Interviewer: What is the target, and where does the antibody sit on it?

Designer: It is a bacterial short-chain dehydrogenase, possibly just one domain. The antibody Fv is modelled against a surface of helices, strands and connecting loops. All structures and outcomes here are computed, with each verdict drawn from scoring a predicted interface, so none is a measurement.

Interviewer: The target sequence is: MYEDFGEILINGGNRGLGLGFVKQLLSQAPQKIFATYRSAETAKELLELATNNPRVLIPILADSTCEEDVSNVAKMVSQETNKLDLVINCVGYLHNAEHGPEKSLRQINANQLLESAKMNALPTLLLAKYFQKLLKHDQPSVFSAISA

The starting antibody is: VH: QVQLVQSGAEVKKPGASVKVSCKASGYTSRFPLLSWVRQAPGQGIEWMGWINPNVDHKNYAQKVQGRVTMTTDRSTSTAYMDLRSLRSDDTAVYYCAREIQREGPSKNKKVPELVWGQGTTVTVSS VL: DVVMTQSPLSLPVTLGQPASISCRSSQSLLRGNRNNFFNWFQQRPGQSPRRLIYKVSNRASGVPDRFSGSGSGTDFTLKISRVEAEDVGFYYCMQGYGSSDTFGGGTKVEIK

The predicted pose of the binder on its target:
Amino acid sequence: MYEDFGEILINGGNRGLGLGFVKQLLSQAPQKIFATYRSAETAKELLELATNNPRVLIPILADSTCEEDVSNVAKMVSQETNKLDLVINCVGYLHNAEHGPEKSLRQINANQLLESAKMNALPTLLLAKYFQKLLKHDQPSVFSAISA
Amino acid sequence: QVQLVQSGAEVKKPGASVKVSCKASGYTSRFPLLSWVRQAPGQGIEWMGWINPNVDHKNYAQKVQGRVTMTTDRSTSTAYMDLRSLRSDDTAVYYCAREIQREGPSKNKKVPELVWGQGTTVTVSS
Amino acid sequence: DVVMTQSPLSLPVTLGQPASISCRSSQSLLRGNRNNFFNWFQQRPGQSPRRLIYKVSNRASGVPDRFSGSGSGTDFTLKISRVEAEDVGFYYCMQGYGSSDTFGGGTKVEIK
């Protein structure tokens, strides 16, 4: 395992694959894990992990489709570290609860497609924009997006 | 460049409360994880708790749980430790500490350093 | 809770000679294959503590290279290769694993 690994950002760390990454990475003794979440109500397990790992796991409330929120996360991270070794985007949008799964072409409308593109693409683009400086350093670094 | 300046010595009676302040001077935009410890006369260092104001997280040592409150004021860059129901065995020097990033000579461009306040003597006597 | 036990409690030394302080934790501090949460602190007479060593063996900023740390798991050692007069004071190990911190009981280093 990568022994001097490091400084990590997980966008969407409160559930699903993102929370799974947080748990797995905590077991590898990283220096810092920054993990974003959208709401305390959906992040109880992440916040409990942070209480038990206060020097390593730093939860950050942010909407990664909001450019100002992503910019602010980058500023907060920069106060804690001069680099990131790993950025993973786990935020995606496959299903709108108001409209259900898109099962047929007849049910598709432009607003649902635009919202899907926003939720699936924009966080990755904003993370790339605001975190590229932190990822540029003389050691290996990884930017990854989990898409659906 | 970053310094932590604590409030002055205090003399209290048993049953009173004390509020120790810890002000960051120099450049700082946020208070990262801030720890409080104490050291009774002739004794070792005892951890009291930490606060992370960025996410409103705190944790207190079991021996002081229920008697201590740690808070921060970002507008003044000041942290506070409030200890209630004082007893004579709370007589100690109280320290705050925080981690900063300092330029290092090694392959890592920054090295963590733990900056301590100068200490606040609290004497509890009747 | 993790208990940190230091030895010796008092260490009289001769200037220019080496010194060694041990710290044992009641449970392993390994996470993965690293001990990221083990530290040594120095407290000179009348001063606040300062961190000497972090992550077992890394010297903090401004710490002379006569200080070195080693160990893993449950057993850790601080060495001073050549003791100087300014090294008088107390030395504490500390672990920051989990939600609470634990200090060792301290070792008093004094010149003989």
């Amino acid at each position: 395992m990568y022994e001097d690994f490091g400084e990590i950002l997980i966008n969407g760390g409160n559930r699903g694959l993102g929370l799974g990454f947080v748990k797995q990475l905590l077991s590898q003794a990283p220096q810092k894990i920054f993990a974003t979440y959208r709401s305390a109500e959906t992040a109880k397990e992440l916040l409990e992990l942070a209480t038990n790992n206060p020097r390593v796991l730093i939860p950050i409330l942010a909407d990664s489709t909001c450019e100002e929120d992503v910019s602010n996360v980058a500023k907060m991270v920069s106060q804690e570290t001069n680099k990131l070794d790993l950025v993973i985007n786990c935020v995606g949008y496959l299903h709108n609860a108001e409209h259900g799964p898109e099962k047929s072409l007849r049910q598709i409308n432009a607003n649902q497609l635009l919202e899907s593109a926003k939720m699936n693409a924009l966080p990755t683009l904003l993370l790339a924009k605001y975190f590229q400086k932190l990822l540029k350093h003389d050691q290996p670094s990884v930017f990854s997006a989990i898409s659906a | 460049q970053v310094q932590l300046v604590q409030s002055g010595a205090e003399v209290k009676k048993p049953g009173a409360s004390v509020k120790v302040s810890c002000k960051a001077s120099g450049y700082t935009s946020r208070f990262p994880l801030l720890s409080w410890v104490r050291q009774a006369p002739g004794q070792g260092i005892e951890w009291m708790g930490w606060i992370n104001p960025n996410v409103d997280h705190k944790n207190y040592a079991q021996k002081v749980q229920g008697r201590v409150t740690m808070t921060t004021d970002r507008s003044t860059s000041t942290a506070y430790m409030d200890l209630r129901s004082l007893r004579s065995d709370d007589t100690a020097v109280y320290y705050c500490a925080r981690e900063i990033q300092r330029e290092g000579p090694s392959k890592n461009k920054k090295v963590p350093e733990l900056v301590w306040g100068q200490g606040t003597t609290v004497t509890v006597s009747s | 809770d993790v208990v940190m036990t230091q030895s010796p409690l008092s260490l009289p030394v001769t200037l220019g000679q080496p010194a060694s302080i041990s710290c044992r934790s009641s449970q392993s501090l390994l996470r993965g294959n690293r001990n990221n949460f083990f530290n040594w602190f120095q407290q000179r007479p009348g001063q606040s503590p300062r961190r000497l060593i972090y992550k077992v063996s890394n010297r903090a900023s401004g710490v002379p290279d006569r200080f070195s740390g080693s160990g893993s798991g449950t057993d850790f050692t601080l060495k001073i290769s050549r003791v100087e007069a300014e090294d008088v004071g107390f030395y504490y190990c500390m672990q920051g694993y989990g939600s609470s911190d634990t200090f060792g009981g301290g070792t008093k280093v004094e010149i003989k």

What holds them together?

Designer: Numbering runs sequentially along each chain. HC and LC mark the antibody's heavy and light chains, and unmarked residues are the target's. HC Trp50 and HC Leu33 rest against Pro54, LC Asp101 forms a salt bridge with Arg55, and LC Phe37 touches Val56. Each candidate is built on and compared with the best design so far, the parent.

Interviewer: The first candidate changes HC valine 55 to leucine, LC arginine 34 to tyrosine and LC asparagine 36 to phenylalanine. What happens?

Designer: Predicted affinity falls sharply. In the parent, HC Val55 lies against Pro59, LC Arg34 grazes the target, and LC Asn36 hydrogen-bonds to the Ala29 backbone. Phenylalanine cannot make that side-chain bond, but the candidate has no reliable placement, so the cause stays uncertain.

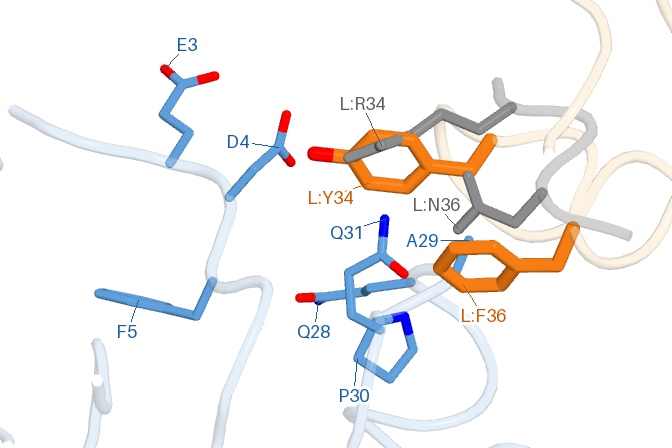
LC arginine 34 to tyrosine and LC asparagine 36 to phenylalanine near Phe5, Ala29 and Gln31, with old side chains gray, new ones orange and target residues blue. Only one of the repeated predictions is pictured each time, with dashes for its possible hydrogen bonds; some don't hold up in repeat predictions, and the text doesn't count them.

Interviewer: What about HC asparagine 54 to lysine, LC glycine 32 to serine and LC phenylalanine 37 to leucine?

Designer: That set is predicted to be severely damaging. The first two positions only brush the target, while the LC Phe37 ring covers Val56. Losing the ring might matter, but without a trustworthy pose no single change can be blamed.

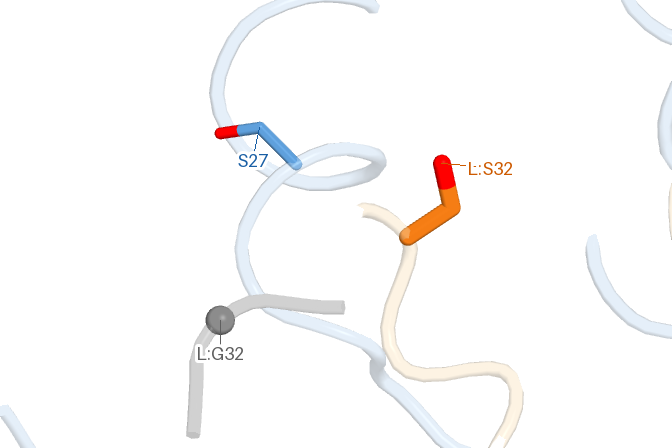
LC glycine 32 to serine beside Ser27, with the variant overlaid on the parent's pose.

Interviewer: And HC phenylalanine 31 to leucine, HC glutamine 101 to asparagine and LC glycine 96 to serine?

Designer: Predicted affinity rises, and this becomes the parent. HC Phe31 has no stable contact, whereas leucine settles against Phe34, Ile58, Ile60, Met76 and Glu80. Its flexible, branched side chain may fit this largely hydrophobic patch better than a flat ring. HC Asn101 turns a glancing contact with Glu80 into a hydrogen bond, and LC Ser96 moves closer against Arg55. The changes arrive together, so their shares are unknown.

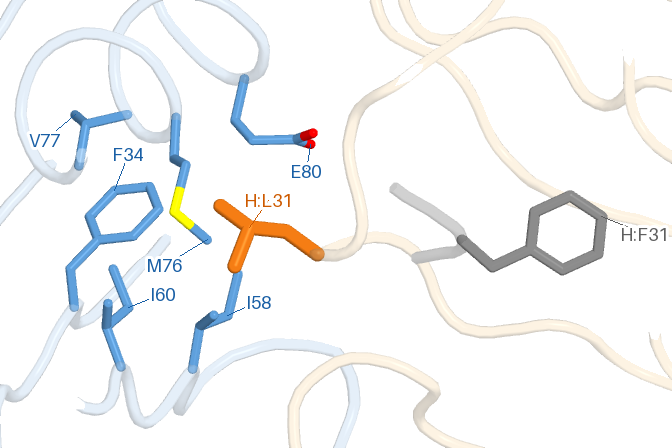
HC phenylalanine 31 to leucine among Phe34, Ile58, Ile60 and Met76, with the old binder overlaid on the new pose.

Interviewer: How do HC serine 106 to glycine and HC lysine 107 to arginine fare?

Designer: The candidate is superior by the score, so both are carried forward. The contacts do not explain it: neither new residue steadily touches the target, and the backbone hydrogen bond from HC Lys107 to Asn82 disappears. An effect on the shape of CDR-H3 is possible.

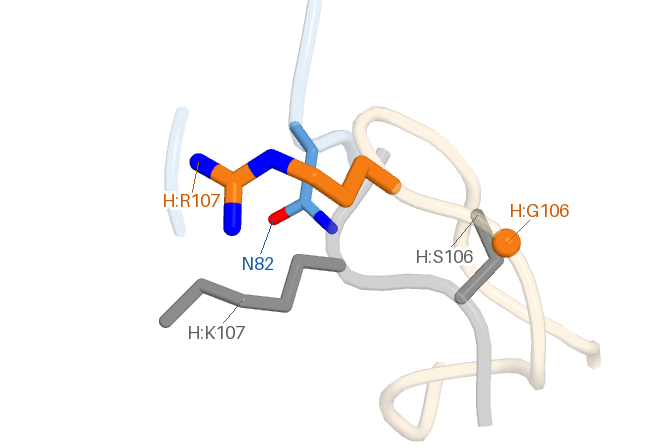
HC serine 106 to glycine and HC lysine 107 to arginine, shown with Asn82.

Interviewer: What does HC asparagine 108 to leucine do?

Designer: It is predicted to be strongly damaging, and the parent stays. Asparagine sits against His137, while leucine merely skims Asn82. The HC Glu103 hydrogen bond to Asn82 and the LC Arg34 contact with Ala29 also go, suggesting a wider shift in this parent's fit.

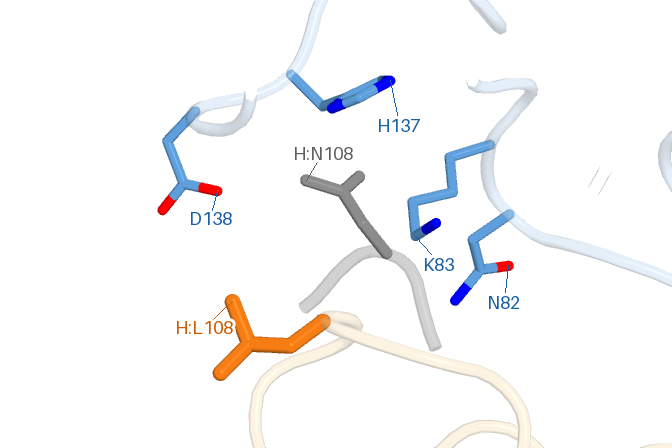
HC asparagine 108 to leucine, with Asn82, Lys83 and His137.

Interviewer: Suppose HC arginine 102 to isoleucine is paired with HC asparagine 108 to glycine.

Designer: The pair is far inferior by the score, with no dependable pose. HC Arg102 has no steady contact to lose, whereas HC Asn108 touches His137. The previous candidate makes HC 108 the likelier culprit, though this one cannot separate them.

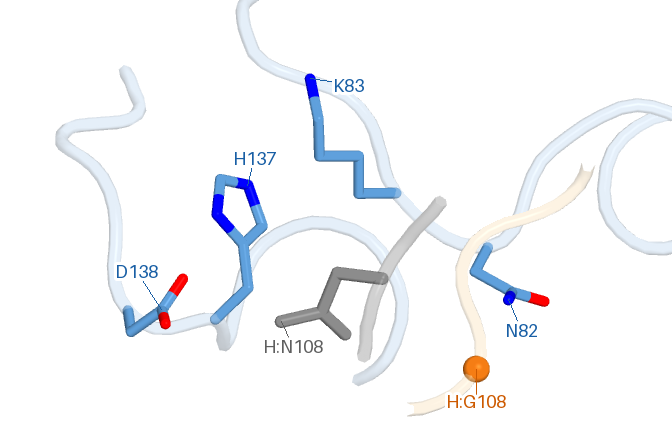
HC asparagine 108 to glycine near Asn82 and His137, with the variant overlaid on the parent's pose.

Interviewer: What comes of HC asparagine 52 to arginine?

Designer: This change is predicted to be advantageous and joins the parent. Asparagine makes no lasting contact, but arginine hydrogen-bonds to the backbones of Pro54 and Leu57 and lies along Pro59. Its length and its donor-rich tip plausibly let it reach exposed carbonyls. HC His57 also gains a bond to the Leu47 backbone, although bonds from HC Glu103 to Asn82 and LC Lys55 to Gln31 are lost.

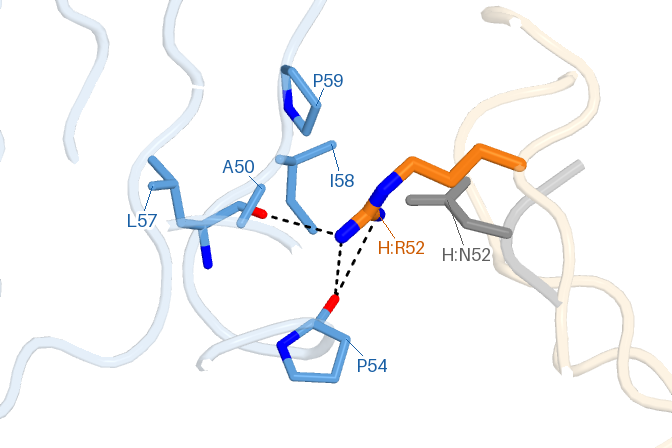
HC asparagine 52 to arginine, with Pro54, Leu57 and Pro59.

Interviewer: And LC serine 99 to glycine?

Designer: It is predicted to be tolerated, without displacing the parent. Serine rests on Thr51, while glycine only brushes Thr51, Asn52 and Pro54. HC Arg52 loses its Leu57 bond, but new contacts with Pro59 and Ala29 may compensate.

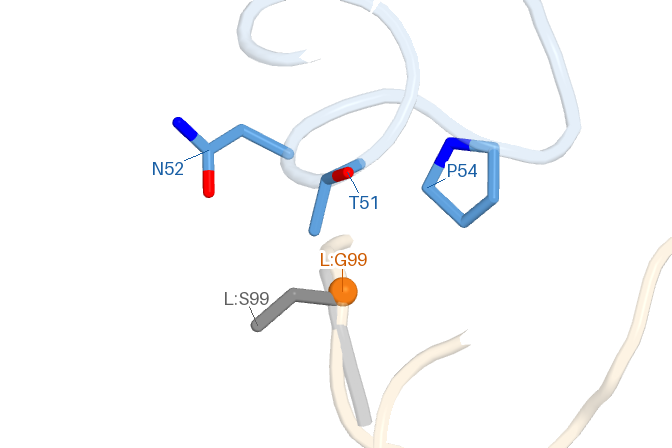
LC serine 99 to glycine beside Thr51, Asn52 and Pro54.

Interviewer: How about HC tryptophan 50 to glutamine?

Designer: Predicted affinity falls, so tryptophan stays. Its broad ring covers Thr51 and Pro54, whereas glutamine hardly reaches Pro54 and Arg55. Aromatic faces stack well on proline, which a small polar amide probably cannot match. Other contacts rearrange, with HC Leu31 leaving Phe34.

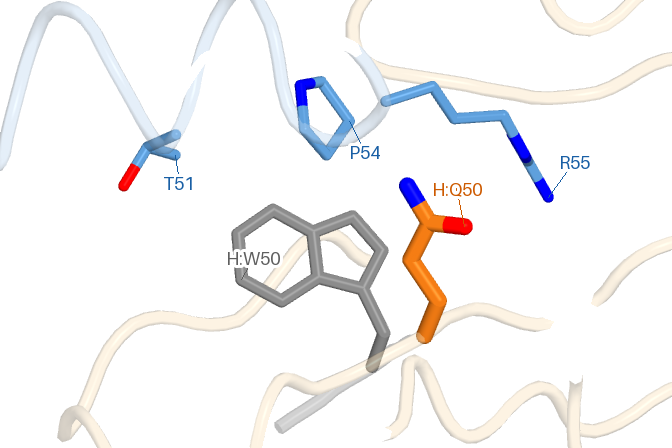
HC tryptophan 50 to glutamine, with Thr51, Pro54 and Arg55.

Interviewer: What does HC asparagine 108 to leucine do on the current parent?

Designer: Here predicted affinity holds steady, and the change is not kept. In this parent, HC Asn108 bonds to Asn82 through its backbone and no longer rests on His137. Leucine again just grazes Asn82. The earlier penalty therefore seems to depend on the surrounding pose.

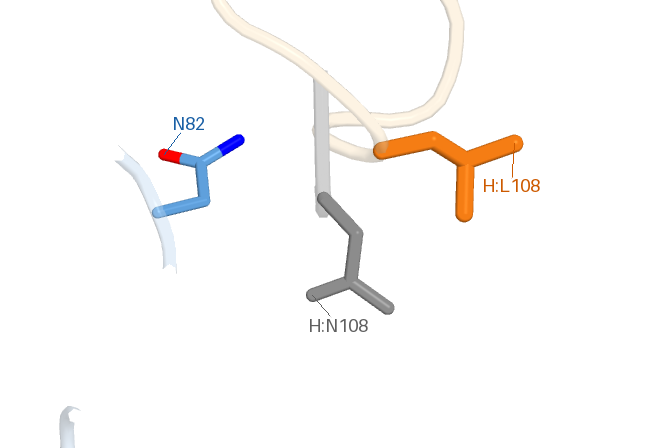
HC asparagine 108 to leucine beside Asn82.

Interviewer: Take HC serine 29 to histidine, LC arginine 31 to methionine and LC glycine 32 to methionine.

Designer: They come out level by the score, leaving the parent in place. HC His29 still touches Gln79 but lacks serine's hydrogen bonds to Gln79 and Glu80. LC Met31 gives up arginine's contacts with Asn53 and Val56, and LC Met32, like glycine, only skims the surface. LC Asn33 takes over the Ala29 backbone bond from LC Arg34, suggesting this edge can rearrange.

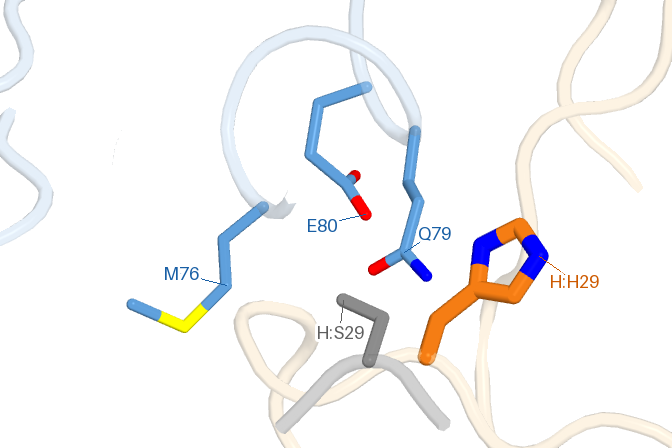
HC serine 29 to histidine, with Met76, Gln79 and Glu80.

Interviewer: And HC valine 55 to isoleucine with LC serine 99 to glycine?

Designer: The pair is predicted to be tolerated but brings no gain, so the parent remains. HC 55 trades Tyr37 for Pro59, one ring for another. LC Gly99 replaces serine's Thr51 contact with a backbone-to-backbone bond to Asn52, which needs no side chain.

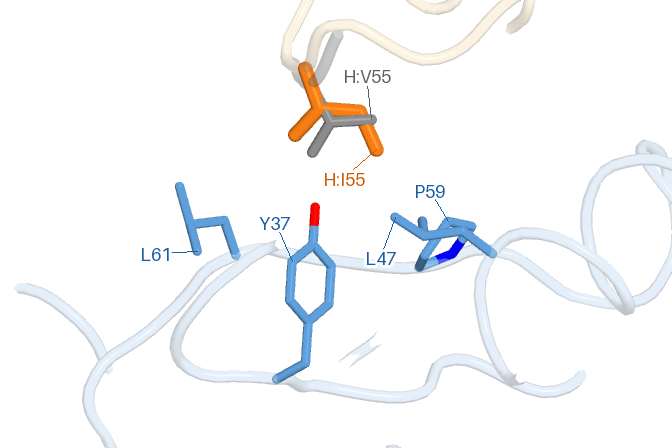
HC valine 55 to isoleucine, with Tyr37, Leu47 and Pro59.

Interviewer: What follows from HC leucine 31 to valine, LC asparagine 36 to glutamate and LC glycine 98 to proline?

Designer: Predicted affinity falls steeply, and none is kept. The shorter valine retains Ile58, Met76 and Glu80 but misses Phe34 and Ile60. LC Glu36 loses asparagine's hydrogen bond to Gln31. LC Pro98 grazes Asn52 and Pro54 as glycine does, though it may stiffen the loop. An underfilled hydrophobic patch is a plausible cause, but it is not isolated.

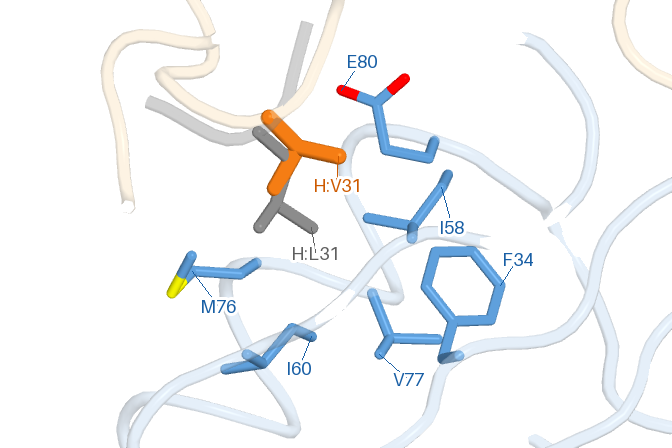
HC leucine 31 to valine among Phe34, Ile58, Ile60 and Met76.

Interviewer: How do HC lysine 110 to glutamate and LC arginine 34 to glutamine compare?

Designer: They are inferior by the score and are dropped. HC Lys110 bonds to the Ser78 backbone and lies along Glu80, Thr81 and Asn82. Glutamate barely reaches the last two, perhaps repelled by Glu80. LC Gln34 touches Ala29 but loses arginine's backbone bond there and its contacts with Pro30 and Gln31. Either change could contribute.

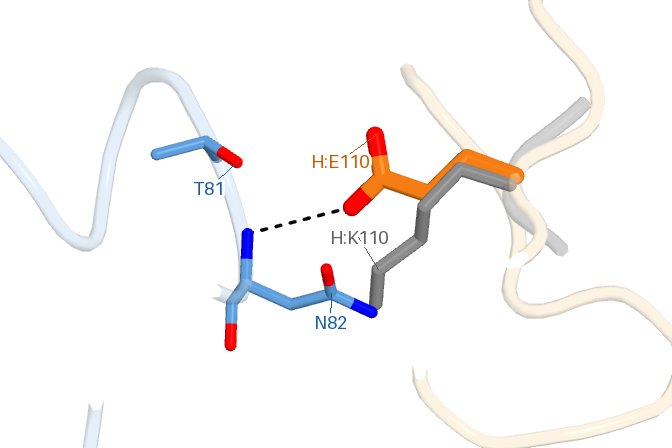
HC lysine 110 to glutamate near Thr81 and Asn82, with the old binder overlaid on the new pose.

Interviewer: And HC threonine 28 to isoleucine, HC arginine 102 to isoleucine and HC lysine 110 to valine?

Designer: Predicted affinity is essentially unchanged, so the parent stands. HC 28 and HC 102 make no steady contact before or after. HC Val110 loses the Ser78 bond yet still lies against Glu80, Thr81 and Asn82, suggesting that coverage matters more here than positive charge.

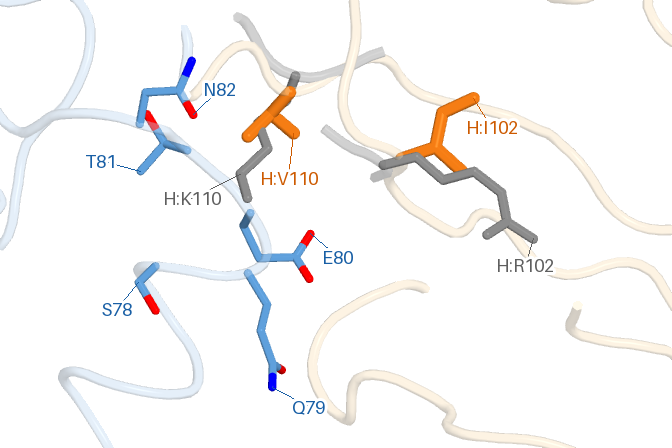
HC lysine 110 to valine and HC arginine 102 to isoleucine, with Ser78, Glu80, Thr81 and Asn82.

Interviewer: Which design is best overall?

Designer: The parent carrying HC Leu31, HC Arg52, HC Asn101, HC Gly106, HC Arg107 and LC Ser96. It is far superior to the start by the score, with a confidently predicted interface: VH: QVQLVQSGAEVKKPGASVKVSCKASGYTSRLPLLSWVRQAPGQGIEWMGWIRPNVDHKNYAQKVQGRVTMTTDRSTSTAYMDLRSLRSDDTAVYYCAREINREGPGRNKKVPELVWGQGTTVTVSS VL: DVVMTQSPLSLPVTLGQPASISCRSSQSLLRGNRNNFFNWFQQRPGQSPRRLIYKVSNRASGVPDRFSGSGSGTDFTLKISRVEAEDVGFYYCMQSYGSSDTFGGGTKVEIK

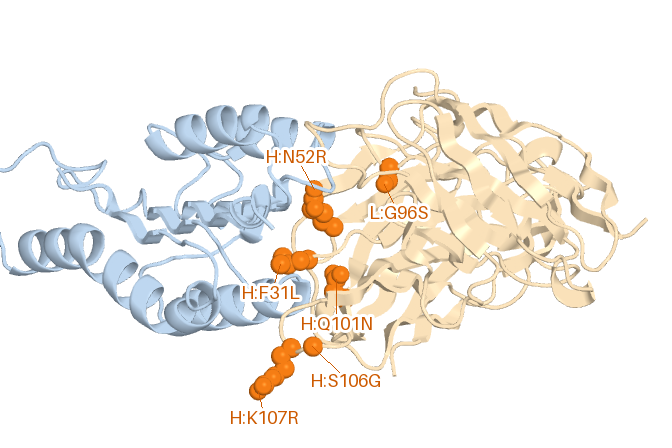
The whole final complex, with the target pale blue, the binder pale orange and side chains that differ from the start as orange spheres.

Interviewer: What does this target want from a binder?

Designer: The predictions favor a long hydrogen-bond donor at HC 52 for the Pro54 and Leu57 backbones, and a broad aromatic at HC 50 over Thr51 and Pro54. Both rest on single changes. Grouped changes also point to leucine at HC 31, spanning the patch from Phe34 to Met76, and a short amide at HC 101 for Glu80. The LC Asp101 salt bridge to Arg55 persists, though no candidate tests it.

There appears to be latitude at HC 29, LC 31 and LC 99, while HC 108 depends on context. The predictions argue against glutamine at HC 50 and, less certainly, against valine at HC 31, an acid at HC 110, or replacing LC Asn36 or LC Phe37.